Researcher: The target is 3,4-dihydroxy-2-butanone-4-phosphate synthase from Pseudonocardiaceae, an enzyme of riboflavin biosynthesis.

Its sequence is: MVASPVTWAVPVIDLAPQAGAAVLALGRPEPVVLIDSQADLAALVLAAGAAEPSTVAVLVRHTSGFLCAAMPPQVPDRLRIPVSPARDLRPRDIEFGISVDAVGTGTGISAAARATTFRRLADPAAVPGDFTRPGHVITVRVLTAHLPPVTLPGAAVALVRATGGEPVAAYGHLVSERDPTGLAGAREAREFARREGLTAVSTAELVERGPSLAAAVRP

The starting minibinder, 64 residues long, is: SEIEELIEKLKEAIESKKKKGIQFALYQLIPHMAHNGAEDEEFESVYEFIFENGVEKELEDFFS

Folding the sequences together gives this model.
Amino acid sequence: MVASPVTWAVPVIDLAPQAGAAVLALGRPEPVVLIDSQADLAALVLAAGAAEPSTVAVLVRHTSGFLCAAMPPQVPDRLRIPVSPARDLRPRDIEFGISVDAVGTGTGISAAARATTFRRLADPAAVPGDFTRPGHVITVRVLTAHLPPVTLPGAAVALVRATGGEPVAAYGHLVSERDPTGLAGAREAREFARREGLTAVSTAELVERGPSLAAAVRP
Amino acid sequence: SEIEELIEKLKEAIESKKKKGIQFALYQLIPHMAHNGAEDEEFESVYEFIFENGVEKELEDFFS
């Protein structure tokens, strides 16, 4: 059996020069602080294909531990990971799916287990049987037909695509250190990035008009 | 249950009137309901609760 070539179109977004440091950081690998100044929110982002127990532990420490994998719809479709039954919660550009664990990860919840799940989601050779459903990584479909693709999950996928790897982004929303009952805003997220020595980039710095999304379905 | 606990946290966040707290509670609740395979009626009830309590802006900003 030959693995299907990936023929669905993911928007090729010409990233602004300011994003170059973030793309390099994702490749080391390191988490990146991705900031949406308009919504006043931020996320920690990893390239899922490069996820390691240590880098996932950073996300767990700073994001309350609800971790998501953002990806183009073609990835969960190929892996037979369904959309959540409550599709009417779907924002314009994203859609939550059923959560997963990679097979063989024990309880599935540790940083090491979720790093394995992230890497498996980003493995082009992965098959539907490589996952149990539900699990501890929440899948998020990024519906990229709408421009600009400025949601945090959409921007995370664009950054990871720019690394040259599979376009699966691990992310979680940054929790405020000043008020741990709430999410961090853009200003606090920039201070966090500076203190932790992490690269920060805003969605506005990423967004240039990309080419039209073109998708080809291969049954 | 965990969903009941998360709904209580959302209620507490709404009482606090802090936008980032409400958004944090929504970030925990909505993906968790997707994780547990919640029914469409359960999601509709959460949306009705959000609109009844006047926090639809917090939801829209979070998901936009």

What is the site like?

Modeller: Target F66, C68, F96 and I138 offer a hydrophobic surface, while a loop presents acidic D179, polar T181 and nonpolar L183. The binder's helix 2 spans both, helped by helices 3 and 4. Every structure here, and every gain, loss or tie, is computed rather than measured.

Researcher: With the start as parent, what do Y27E, H32V and F62W do?

Modeller: Predicted binding is reduced, so the parent stays. Its Y27 hydrogen-bonds to the backbone of target F66 and H173, H32 rests on target F66, and F62 meets target L41, H173 and L183. The variant cannot be placed reliably. Trading an interface ring for a charge may be costly, but no change is isolated.

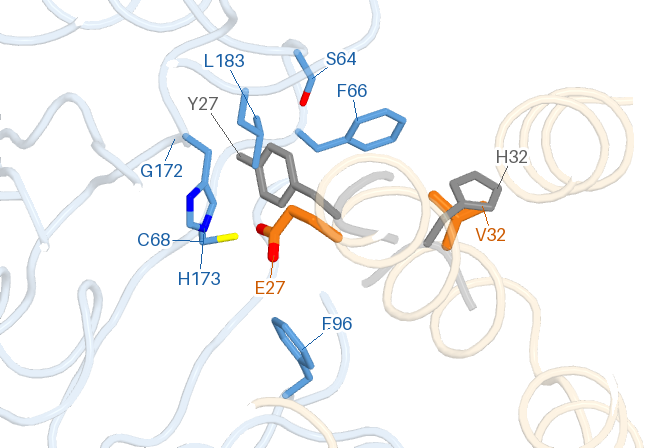
Y27E and H32V near target F66 and H173, with old side chains gray, new ones orange and target residues blue. Here and below, any dashes link polar atoms that lie close in one sampled model; the description keeps to bonds found in a majority of the models.

Researcher: What about K20A with D40H in the binder?

Modeller: The pair underperforms in silico and is dropped. Binder K20 forms a salt bridge with target D40 and lies against target L41 and L183, whereas the binder's own D40 is peripheral. Alanine cannot make that bridge, a plausible cost, though the variant's placement is uncertain.

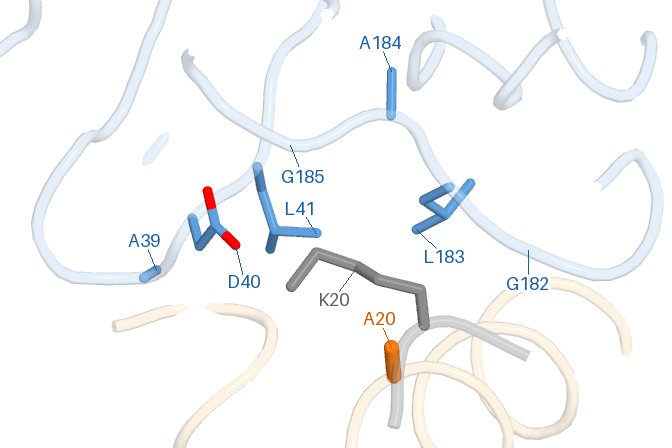
K20A beside target D40, L41 and L183.

Researcher: And H35A with F62I?

Modeller: This step is computed to be favorable and becomes the parent. Binder H35 hydrogen-bonds to target S99 and G135; alanine instead touches target I138 and makes a backbone hydrogen bond with S99. In helix 4, I62 keeps target L41 and H173 but gives up L183. Smaller side chains may let the binder settle differently, though either change could be responsible.

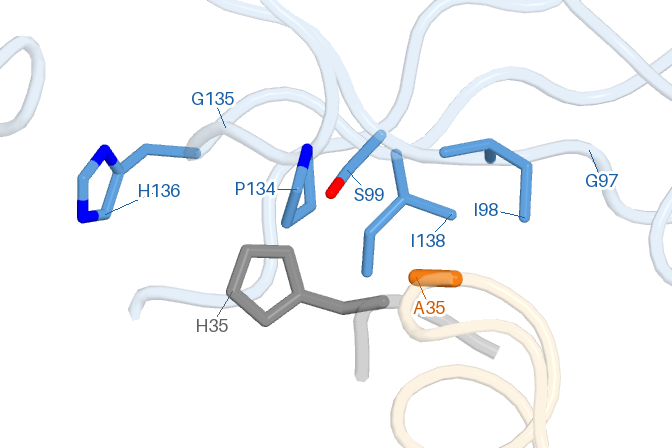
H35A near target S99, G135 and I138.

Researcher: How do F24H and H32L fare?

Modeller: They are disfavored by the calculation and left behind. Binder F24 nestles against target S64, V175 and T181 through L183. Histidine keeps most of this and hydrogen-bonds to T181's backbone, but loses S64, while binder L32 leans on target F66. The hollow around F24 may prefer a nonpolar ring, although H32L could contribute.

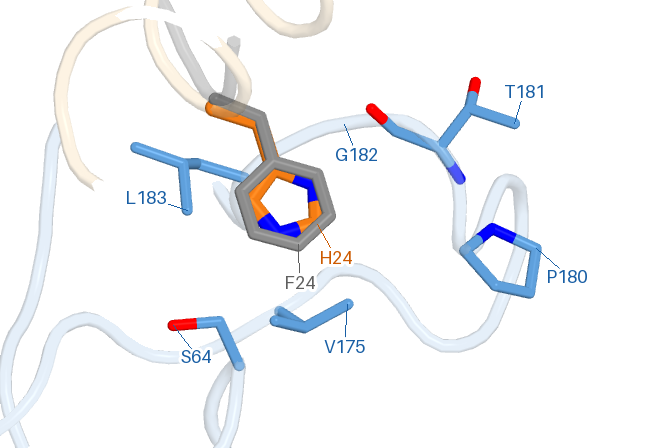
F24H among target V175, T181 and L183.

Researcher: Suppose H32L comes with A35I instead?

Modeller: Predicted binding is reduced, and the parent stands. Binder L32 again meets target F66. I35 contacts target S99 and I138 but lacks alanine's backbone hydrogen bond. A branched side chain may hold the helix away, yet H32L appears in both of these steps, so the cause stays open.

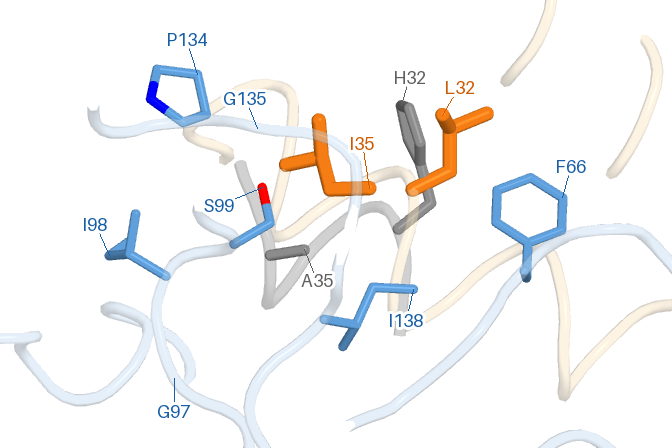
A35I and H32L with target F66, S99 and I138.

Researcher: What happens with P31Y and G37W?

Modeller: Predicted binding is about unchanged, so neither is kept. Binder P31 touches target F96; tyrosine instead reaches target F66, L67, C68 and I138 and hydrogen-bonds to the target backbone. In a binder loop, W37 gains target P82 and I98. Binder A35 loses its hold on target S99 and I138, perhaps offsetting the gains.

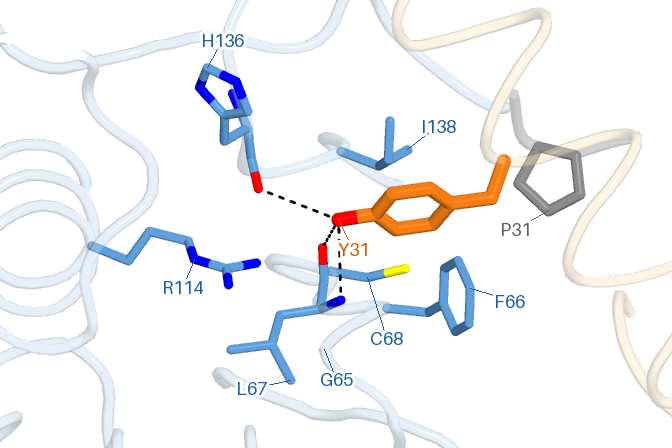
P31Y near target F66, L67, C68 and I138.

Researcher: And F24T with A35H?

Modeller: That variant underperforms by a wide margin in silico and is discarded. No dependable structure emerges. Threonine is probably too small to replace phenylalanine against target V175 and L183, and histidine restores bulk where alanine sits close to target S99.

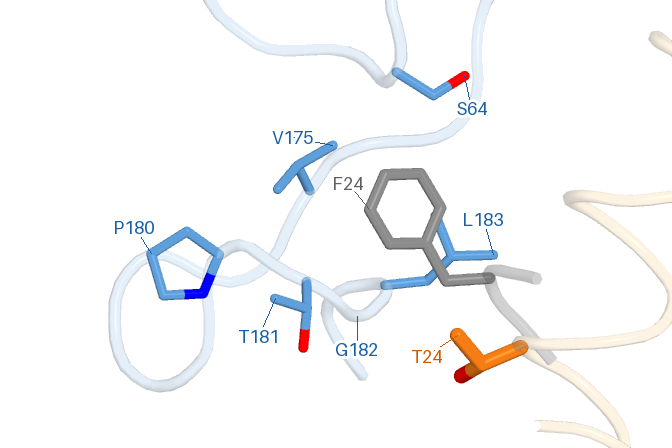
F24T with target V175, T181 and L183.

Researcher: What does G21S do alone?

Modeller: It is computed to be roughly neutral, and glycine stays. Binder G21 only grazes target T181 and G182, while serine hydrogen-bonds to T181's side chain and backbone. Such bonds may merely repay the cost of displacing water.

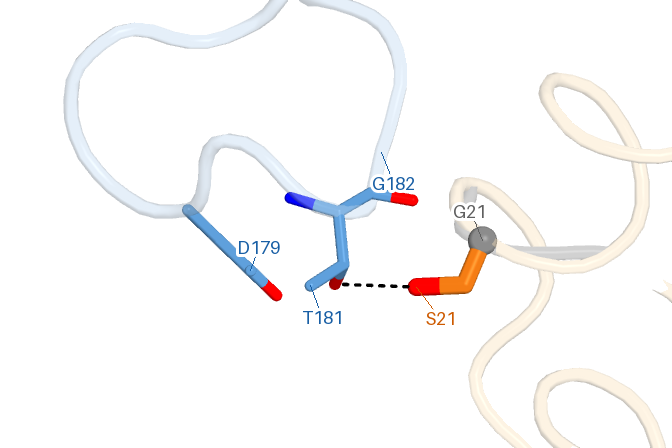
G21S beside target T181 and G182.

Researcher: How about G21R with binder D40E?

Modeller: Predicted binding is improved, and both carry forward. Unlike glycine, R21 forms a salt bridge with target D179 and a hydrogen bond with T181, while binder K18 gives up its own bridge to D179. Binder E40 remains peripheral. Arginine's pairing with the acidic loop is the likelier cause, though it is not tested alone.

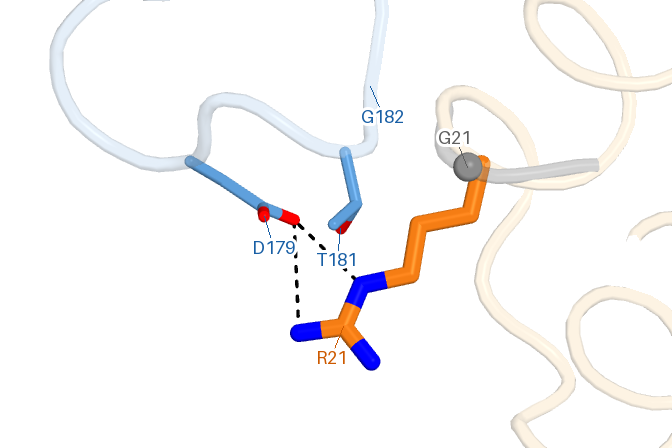
G21R beside target D179 and T181.

Researcher: What comes of Q23W and F24S?

Modeller: The calculation strongly disfavors them, so the parent holds. Binder Q23 lies against target L41, and F24 against target V175 and L183; the variant has no trustworthy placement. Serine probably leaves the ring's space empty, and tryptophan may crowd L41.

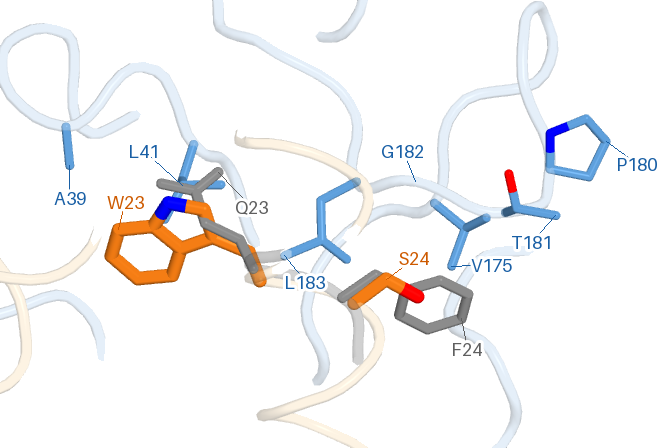
F24S and Q23W, overlaid on the parent's pose, near target L41, V175 and L183.

Researcher: And R21H with A34I?

Modeller: They roughly tie with the parent in silico and are not adopted. Binder H21 replaces the salt bridge to target D179 with a hydrogen bond. I34 extends alanine's contact with target F96 to A86 and I138. Added hydrophobic burial may balance the lost charge pairing.

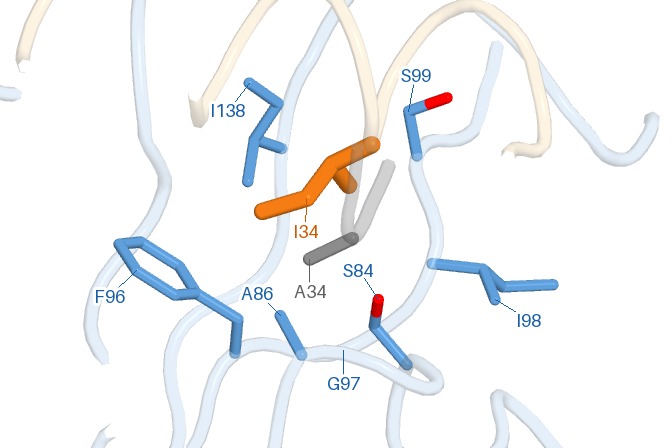
A34I among target A86, F96 and I138.

Researcher: What about R21Q, F43V and F63H together?

Modeller: The combination is computed to be unfavorable and is set aside. Binder Q21 hydrogen-bonds to target D179 and T181 but has no charge. In helix 3, V43 keeps target A86 and loses P85. In helix 4, H63 puts a more polar ring against the same target I94 and F96. Any of these could cost something.

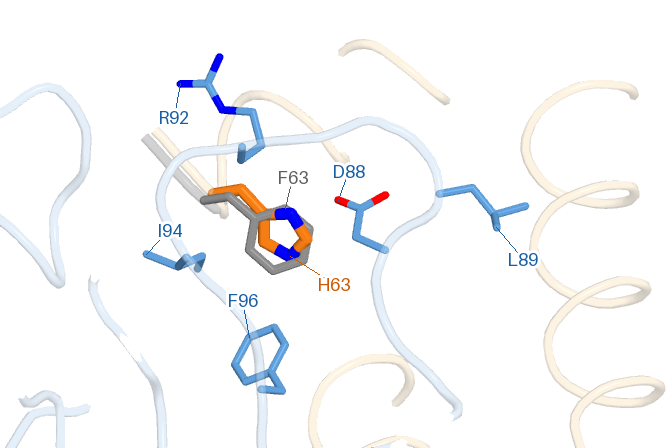
F63H near target I94 and F96.

Researcher: How do A34L, Y47E and F63L compare?

Modeller: They outperform the parent in silico, and the variant replaces it. Binder L34 keeps target F96 and adds S84 and A86, while L63 keeps target F96 and trades I94 for R92. Binder E47 exchanges tyrosine's contact with target L89 for a place near target D88, a like charge, which does not explain a gain. Leucine's added packing at 34 may outweigh that, but the credit belongs to the set.

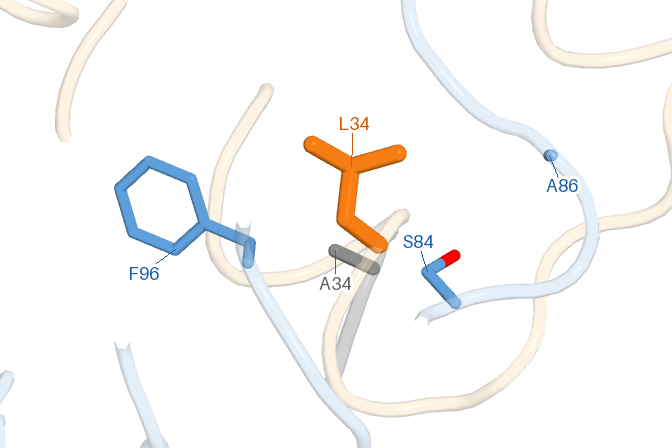
A34L with target S84, A86 and F96.

Researcher: What does P31F do by itself?

Modeller: It is favored by the calculation and joins the parent. Where proline touches only target F96, phenylalanine spans target F66, C68, F96 and I138. It probably fills this hydrophobic patch, and removing proline may ease helix 2. Tyrosine also removes proline without a net gain, but it brings a hydroxyl and comes with G37W on another parent.

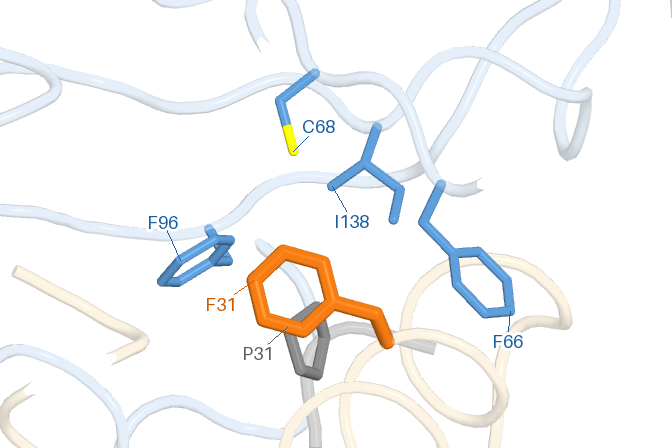
P31F among target F66, C68, F96 and I138.

Researcher: And Q28M?

Modeller: Predicted binding is essentially unchanged, so glutamine stays. Binder Q28 hydrogen-bonds to target S64, whereas methionine rests on target F66. This looks like an even exchange of polar contact for nonpolar.

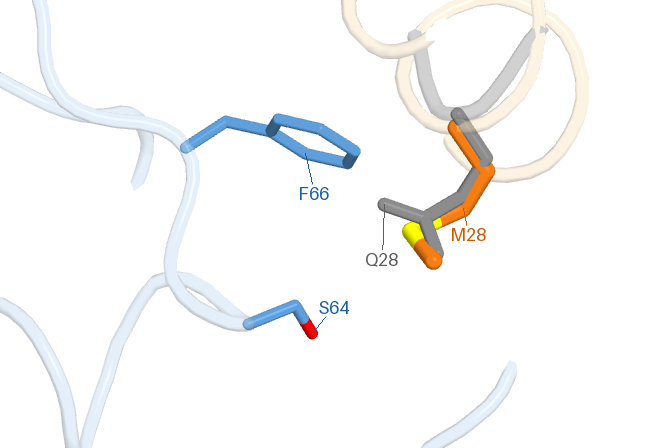
Q28M near target S64 and F66.

Researcher: Which design ranks highest overall?

Modeller: The one carrying G21R, P31F, A34L, H35A, D40E, Y47E, F62I and F63L. It far outperforms the start in silico, and its interface is modelled with confidence.

Its sequence is: SEIEELIEKLKEAIESKKKKRIQFALYQLIFHMLANGAEEEEFESVEEFIFENGVEKELEDILS

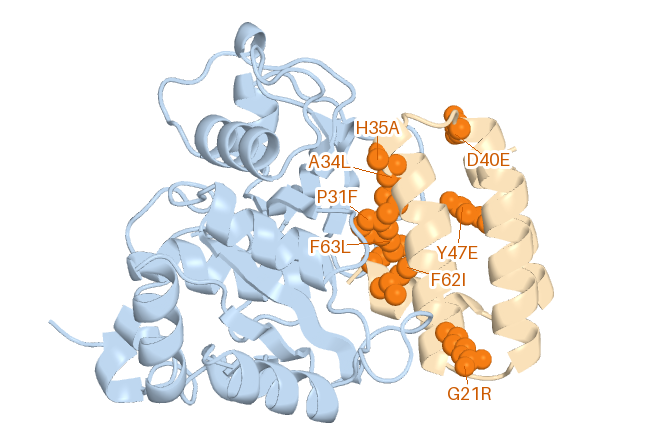
The whole final complex, with the target pale blue, the binder pale orange and side chains that differ from the start as orange spheres.

Researcher: So what does this target want from a binder?

Modeller: The predictions favor an interface carried by helix 2, with nonpolar rings at two places: F24 against target V175 and L183, and F31 against target F66, C68, F96 and I138. They also favor long positive side chains, K20 and R21, opposite target D40 and D179. Binder Y27 supplies both packing and a hydrogen bond to the target backbone. The preferred combinations have leucine at 34 and small alanine at 35, with F43 and L63 adding hydrophobic contact around target L89.

The calculation disfavors variants with small or polar residues at binder position 24, bulkier ones at 35, or replacements for K20, Y27 or H32, though all of that evidence comes from combined changes. Extra hydrogen bonds alone, as with G21S, need not improve predicted binding.